# Mutations in a nanobody designed against a Rhipicephalus cyclase

Target, a cyclase from Rhipicephalus (possibly a single domain): MEEPIHGGTHLDSPLHFYKDGWDASQIPLERLLFLPIAAVDVRPRVQLNPEYLLSVDDILKWEYIYGRLPEGCLFLVHTGHSKHWADRMAYMGIDRNGVKHFPSLHPEAARFLATKRSVYGVGLDTPSADAGDGSAAHRALMSINVFVLENLVGLEKLPARGAYALVIPLKLDGASGSPVRVVALVP

Starting nanobody (VHH), numbered sequentially like the target: QVQLQESGGGLVQAGGSLRLSCAASGTIVSILIVGWYRQAPGKERELVAGIIPSGYAVYADSVKSRFTISRDNAKNTVYLQMNSLKPEDTAVYYCAAVDLDNNGKQYWGQGTQVTVSS

This is the structural model for those sequences.
Amino acid sequence: MEEPIHGGTHLDSPLHFYKDGWDASQIPLERLLFLPIAAVDVRPRVQLNPEYLLSVDDILKWEYIYGRLPEGCLFLVHTGHSKHWADRMAYMGIDRNGVKHFPSLHPEAARFLATKRSVYGVGLDTPSADAGDGSAAHRALMSINVFVLENLVGLEKLPARGAYALVIPLKLDGASGSPVRVVALVP
Amino acid sequence: QVQLQESGGGLVQAGGSLRLSCAASGTIVSILIVGWYRQAPGKERELVAGIIPSGYAVYADSVKSRFTISRDNAKNTVYLQMNSLKPEDTAVYYCAAVDLDNNGKQYWGQGTQVTVSS
Repeated sequence: MEEPIHGGTHLDSPLHFYKDGWDASQIPLERLLFLPIAAVDVRPRVQLNPEYLLSVDDILKWEYIYGRLPEGCLFLVHTGHSKHWADRMAYMGIDRNGVKHFPSLHPEAARFLATKRSVYGVGLDTPSADAGDGSAAHRALMSINVFVLENLVGLEKLPARGAYALVIPLKLDGASGSPVRVVALVP
Repeated sequence: QVQLQESGGGLVQAGGSLRLSCAASGTIVSILIVGWYRQAPGKERELVAGIIPSGYAVYADSVKSRFTISRDNAKNTVYLQMNSLKPEDTAVYYCAAVDLDNNGKQYWGQGTQVTVSS
């Protein structure tokens, strides 16, 4: 079974928030290639609250069912928001005041991933790992060189665990972010 | 029509060695990202080793220093050299490849059985 993940996906490198953080070209290959995928499906929550933020409780419940997050995994937040991809206004969630509304990652969950687990990257099928114009989730992750993937598509095709990711950024010297191609190897 | 064909599996005593081969046809193996996976009974399929076009290789922790992945471009084949085999290495081993130049299309072999007796 083959399930590629790619599209207008963007990688935010640690340099985005930290002057000593890695730019996209400096991320070591072992943090980009053949990463175990942990995919946490919060679509039922998003159906009830379109601005739902994946919580620490969501992570702990996932681990109860599927086991501890793999060391060095790519942690994926599956909100289902990519269904709006073809409609820019719906995807960005822009209201009449220009404020963006979409589901994302709770900053406490980002801090939990950064301090209590060992992830190499966090990815979402939304415009940002931070809700609105916030930055707390990005800052928590990037303080320990965890990269962020945004605008992922195809997450509905992934198992909760057992797939492996290849993260292939376009290398731009000094870039704080980069277009990226993400492919999932699904057994 | 791309095909991957594994060979080299079989029965071996603990401490022994085997070399698995993954021969590609219908494509050029040197442009592919190739991985070896294994699945023991009752277990999920797991990555053992992977190699990318540049020759950079990655390994699962459980096999580091014992297994080596390599590529022979002239034979259009990827190998998994398995040394110091243990009973826990018993599994069906699968070759898989990804063609990034063909929209990330994936190919899987049929698998080859490796059995390590104590």

All structures and binding outcomes described here come from computation rather than experiment.

## Candidate 1: G50L and Q106L

Introducing G50L and Q106L gives a large decline in predicted binding. In the starting design, CDR2 residue G50 only grazes target F34, while CDR3 residue Q106 packs against target E2 and L185 and hydrogen-bonds to the backbone of A184. A leucine side chain cannot make that bond, and at position 50 it adds considerable bulk. Either could matter, but the candidate has no reliable pose to inspect.

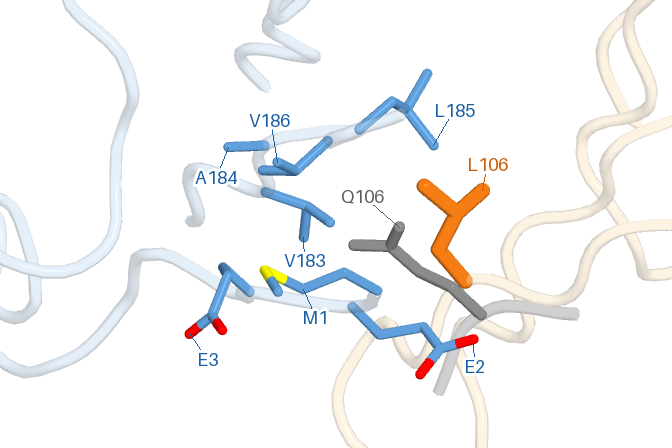
Q106L overlaid on the earlier pose near target E2, A184 and L185, with the old side chain gray, the new one orange and target residues blue. Dashes in these pictures mark polar contacts in a single prediction; only those that persist from model to model count as bonds in the text.

## Candidate 2: G104D and Q106N

Together, G104D and Q106N are predicted to stabilize the complex. In CDR3, G104 hardly reaches the target, whereas D104 forms a salt bridge with target R181 and packs against V183. The shorter N106 gives up target E2, keeps L185 and hydrogen-bonds to the backbone of both A184 and V186. Binder A96 and W108 also gain contact with target L185, and W108 bonds to the V186 backbone. Charge pairing and added hydrogen bonds plausibly both contribute. This becomes the best design so far, and both mutations carry forward.

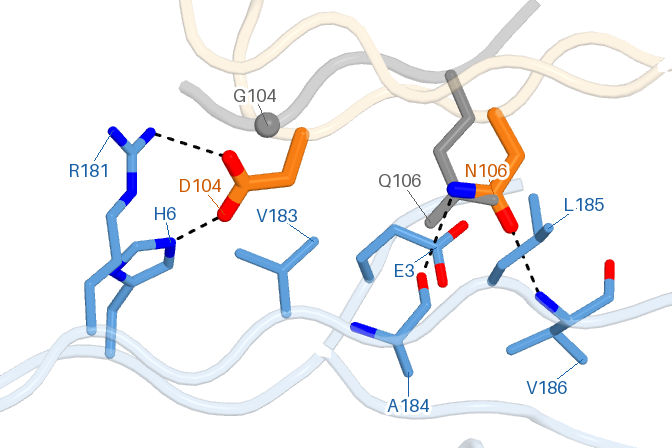
G104D and Q106N beside target R181, V183, A184, L185 and V186.

## Candidate 3: I51F and D104K

Where I51F and D104K are made, predicted affinity falls steeply. CDR2 residue I51 has only marginal contact with target F34, but binder D104 pairs with target R181. Lysine would replace that attraction with a like charge, although the bulkier F51 may also be at fault. No dependable pose emerges, and the pair is discarded.

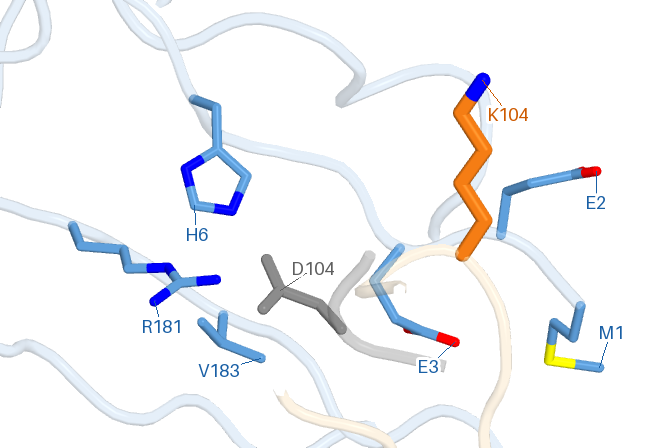
D104K overlaid on the earlier pose near target R181 and V183.

## Candidate 4: I33F and Y56I

The I33F/Y56I form is predicted to perform worse against the target than the best design so far. In CDR1, I33 packs against target F34 and L166; phenylalanine keeps L166 but exchanges F34 for I168. In CDR2, Y56 covers target L29 and L33, while isoleucine reaches only L29. Binder V98 gains target L166, but this apparently does not offset the reduced coverage of target L33 and F34. Neither mutation is kept.

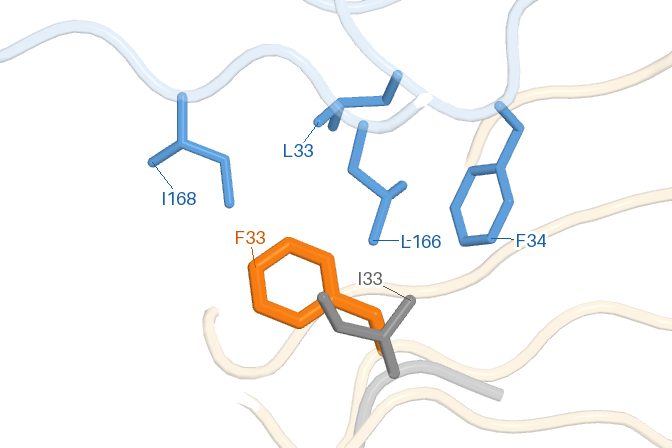
I33F among target L33, F34, L166 and I168.

## Candidate 5: V34L and Y56I

With V34L and Y56I introduced, predicted binding declines. CDR1 position 34 merely brushes target F34 as either valine or leucine. Binder I56 again loses target L33, and new contacts from binder V58 to target L33 and from binder V98 to target V183 do not rescue the design. The recurring loss suggests that tyrosine's reach is useful, though Y56I is not tested alone. Both mutations are dropped.

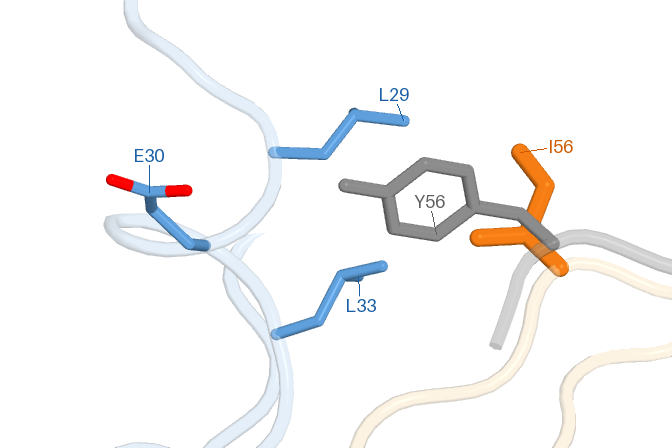
Y56I next to target L29, E30 and L33.

## Candidate 6: G50S and D104M

The computed outcome of G50S with D104M is a strongly destabilized complex, with no trustworthy pose. Methionine might preserve the packing of binder D104 against target V183, but cannot form its salt bridge to R181. Serine is a modest addition near target F34, yet even that may be too much if the site needs glycine. The best design so far is unchanged.

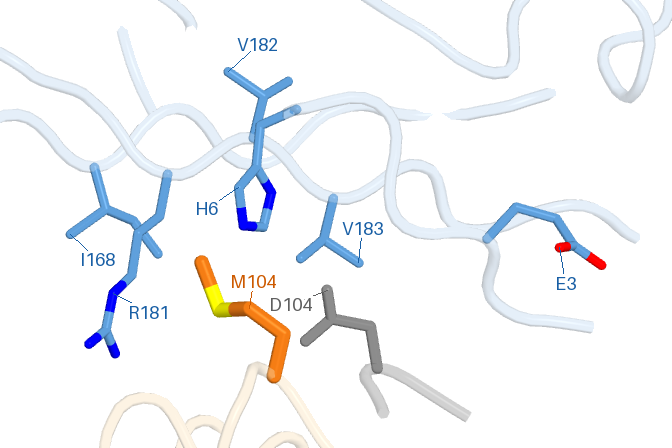
D104M near target I168, R181 and V183.

## Candidate 7: G50E and Y56N

When G50E and Y56N are made, expected affinity drops sharply. Glutamate would bring a charge close to the nonpolar ring of target F34, and asparagine replaces the aromatic ring lying on target L29 and L33 with a small polar group. Both seem ill suited to a hydrophobic patch, though the model cannot place this candidate with confidence. It is set aside.

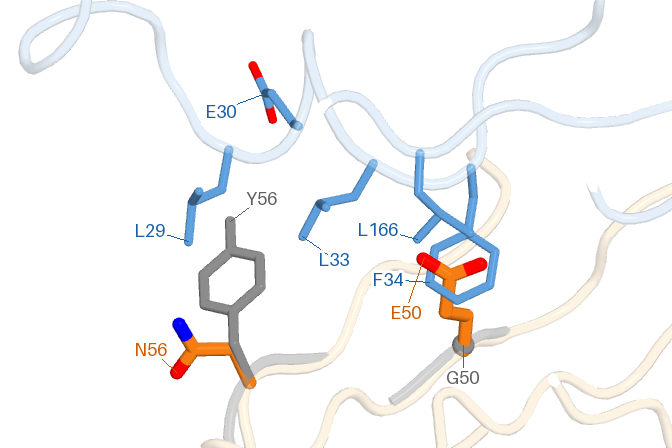
G50E and Y56N overlaid on the earlier pose near target L29, L33 and F34.

## Candidate 8: Y56I and V58F

Against the target, the Y56I/V58F form is predicted to fare far worse than the best design so far, and its binding mode is unresolved. CDR2 residue V58 normally packs against target F34. Candidates 4 and 5 carry Y56I with milder penalties, so the extra damage may come from phenylalanine crowding a site that valine already fills. The pair is not retained.

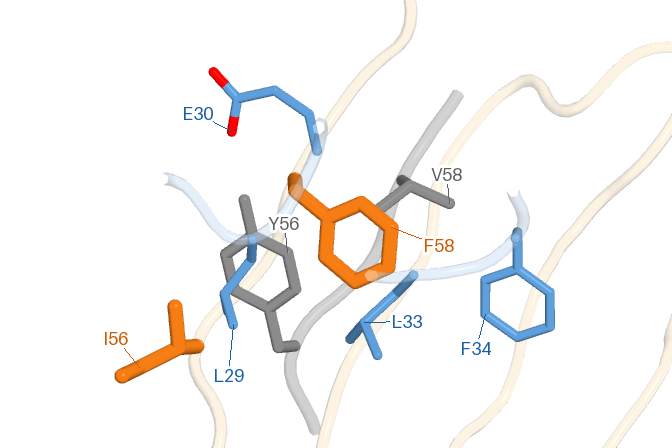
Y56I and V58F beside target L29, L33 and F34.

## Candidate 9: A96Y and D104Y

Introducing A96Y and D104Y brings a large loss of predicted binding. A96, at the base of CDR3, contacts target L185 with just a methyl group, so a tyrosine may not fit. The second tyrosine removes the charge that pairs with target R181. Without a credible pose, neither explanation can be checked, and both mutations are rejected.

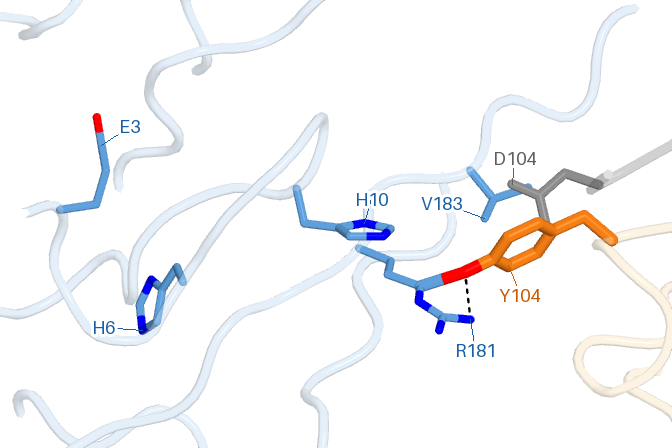
D104Y near target H6, R181 and V183.

## Candidate 10: I33L and N106P

I33L combined with N106P is predicted to destabilize the complex severely, leaving no well-defined pose. Leucine is as hydrophobic as binder I33 but presents a different shape to target F34 and L166. Proline cannot supply the hydrogen bonds that binder N106 makes to the backbone of target A184 and V186, and it may distort CDR3. Neither goes forward.

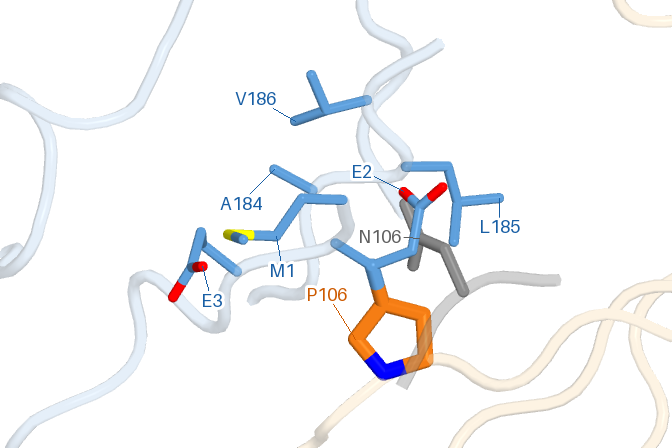
N106P alongside target A184, L185 and V186.

## Candidate 11: V34L and G35L

Where V34L and G35L are made, modelled affinity falls a long way and the pose becomes uncertain. Both original CDR1 residues make only glancing contact with target F34. Since candidate 5 keeps a pose despite V34L, G35L is the likelier cause, perhaps because there is no room for its side chain. The best design so far stands.

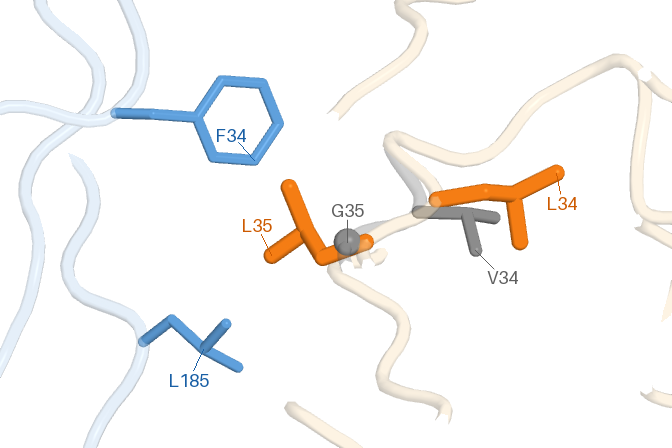
V34L and G35L overlaid on the earlier pose near target F34 and L185.

## Candidate 12: L100P and D104G

The L100P/D104G form is predicted to perform about on a par with the best design so far. CDR3 residue L100 packs against target I168, R181 and V183 and bonds to R181 through its backbone; proline retains only faint contact. Glycine at 104 gives up the salt bridge and the packing. However, binder D101 now pairs with target R181, and binder V98 gains V183. This apparent compensation suggests that the loop can supply its negative charge from another position. With no predicted gain, the pair is not adopted.

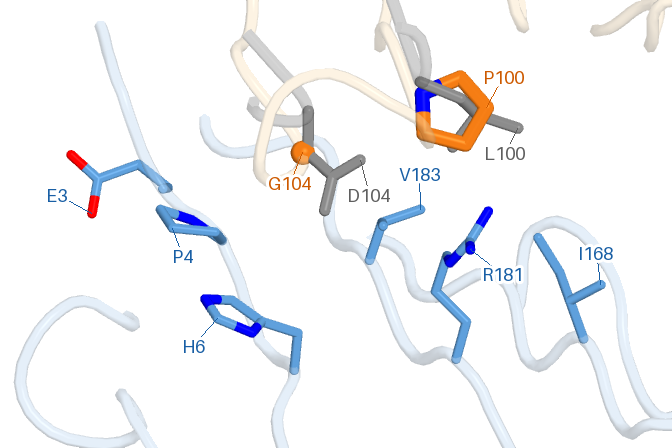
L100P and D104G near target I168, R181 and V183.

## Candidate 13: G50Y and N106V

Introducing G50Y and N106V causes a steep decline in predicted binding, and no convincing pose is found. Valine could still pack against target L185, but lacks the amide with which binder N106 bonds to the target backbone. Tyrosine puts a large ring where glycine only skims target F34. The two effects cannot be separated, and the candidate is dropped.

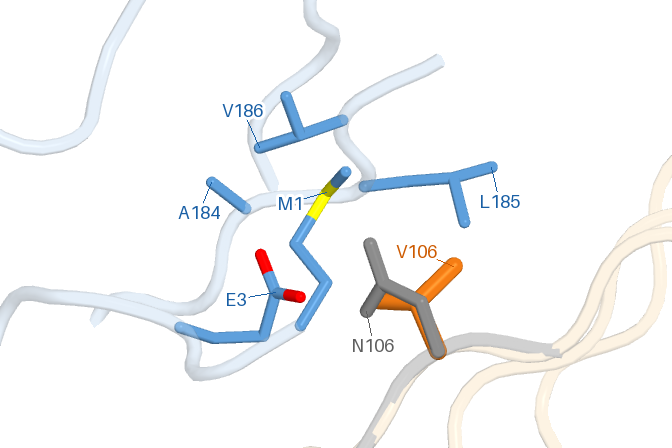
N106V overlaid on the earlier pose near target A184, L185 and V186.

## Candidate 14: Y56W and L100I

The predicted outcome of Y56W with L100I is a less stable complex. Tryptophan keeps tyrosine's contacts with target L29 and L33 and adds E30. Isoleucine preserves the backbone hydrogen bond to target R181 but loses leucine's packing against I168, R181 and V183. That loss may matter, although candidate 12 tolerates a similar one in a rearranged interface, and the larger ring may carry its own cost. Neither mutation is kept.

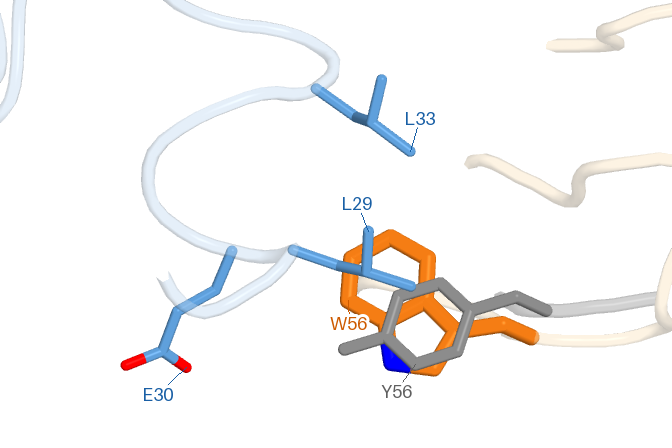
Y56W against target L29, E30 and L33.

## Candidate 15: I28D and V98I

Where I28D and V98I are made, predicted affinity climbs. CDR1 position 28 has no persistent target contact before or after. In CDR3, V98 packs against target L185 alone, whereas the slightly larger isoleucine spans V183, A184 and L185, although binder W108 loses L185. Better coverage of this nonpolar strand is the visible explanation, but an indirect effect of I28D cannot be excluded. Both mutations join G104D and Q106N in the new best design so far.

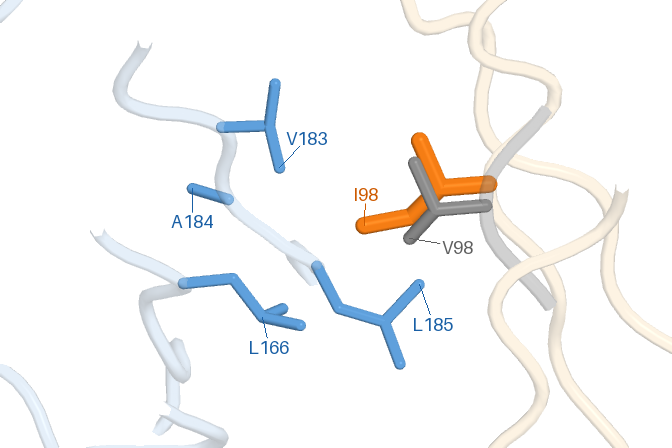
V98I near target L166, V183, A184 and L185.

## Candidate 16: G50M and V58W

The G50M/V58W form is expected to bind the target far less well than the best design so far. Both mutations add bulk near target F34, which binder G50 grazes and binder V58 packs against. Crowding is plausible, as in candidate 8, but no reliable pose is available to show it. The pair is discarded.

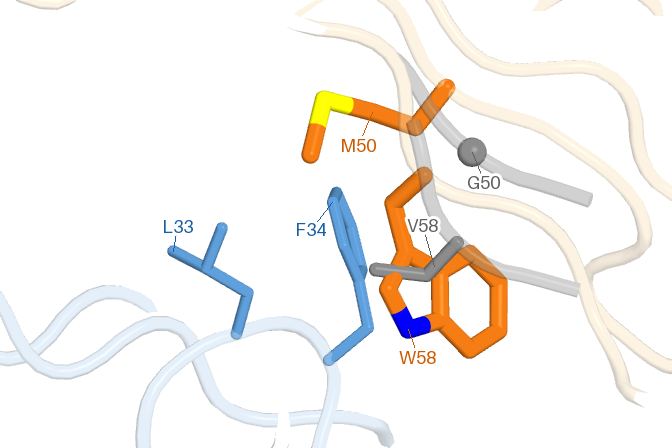
G50M and V58W beside target L33 and F34.

## Candidate 17: I33V and Y56F

Introducing I33V and Y56F produces a large decline in predicted binding, with no settled pose. Valine shortens the side chain that contacts target F34 and L166, and phenylalanine removes only the hydroxyl from the ring on target L29 and L33. The known contacts do not explain so large an effect from such conservative mutations. Neither is retained.

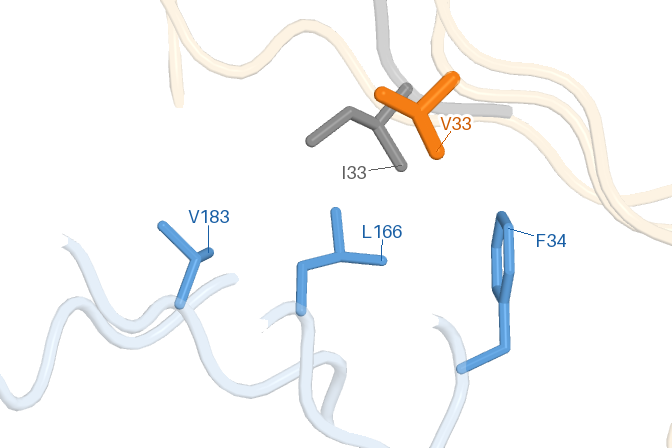
I33V near target F34, L166 and V183.

## Final design and target preferences

The best design overall is candidate 15, carrying I28D, V98I, G104D and Q106N. It is predicted to bind better than the starting nanobody, with moderate confidence in the modelled interface.

Final sequence: QVQLQESGGGLVQAGGSLRLSCAASGTDVSILIVGWYRQAPGKERELVAGIIPSGYAVYADSVKSRFTISRDNAKNTVYLQMNSLKPEDTAVYYCAAIDLDNNDKNYWGQGTQVTVSS

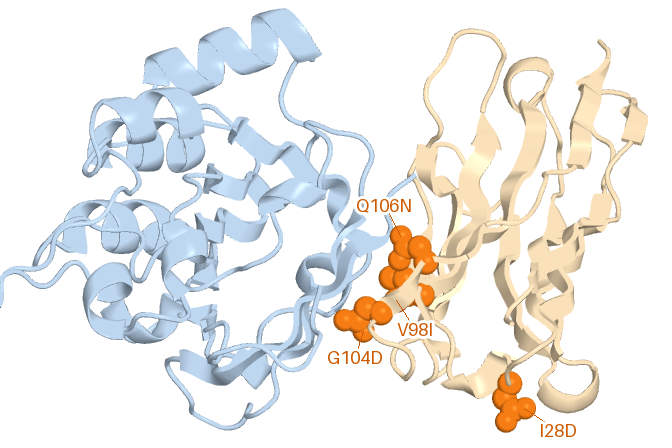
The whole final complex, with the target pale blue, the binder pale orange and side chains that differ from the start shown as orange spheres.

The predictions favor close hydrophobic packing around target L29, L33, F34, Y164 and L166. The binder supplies isoleucines at 33 and 52, tyrosine at 56 and a compact valine at 58, along with framework Y37 and L47, the latter also bonding to target Y164 through its backbone.

Along target R181 to P187, they favor mixed chemistry. Binder I98 and L100 cover nonpolar surface, with L100 adding a backbone hydrogen bond to R181. An acidic side chain, here binder D104, pairs with that arginine. The short amide of binder N106 bonds to the backbone of target A184 and V186, while framework W108 bonds to V186 and packs against P187.

The predictions disfavor replacing binder G50, I33 or Y56, enlarging G35, V58 or A96, placing a basic or bulky neutral residue at 104, and removing the amide at 106. Because every candidate carries paired mutations, these single-position preferences remain inferences.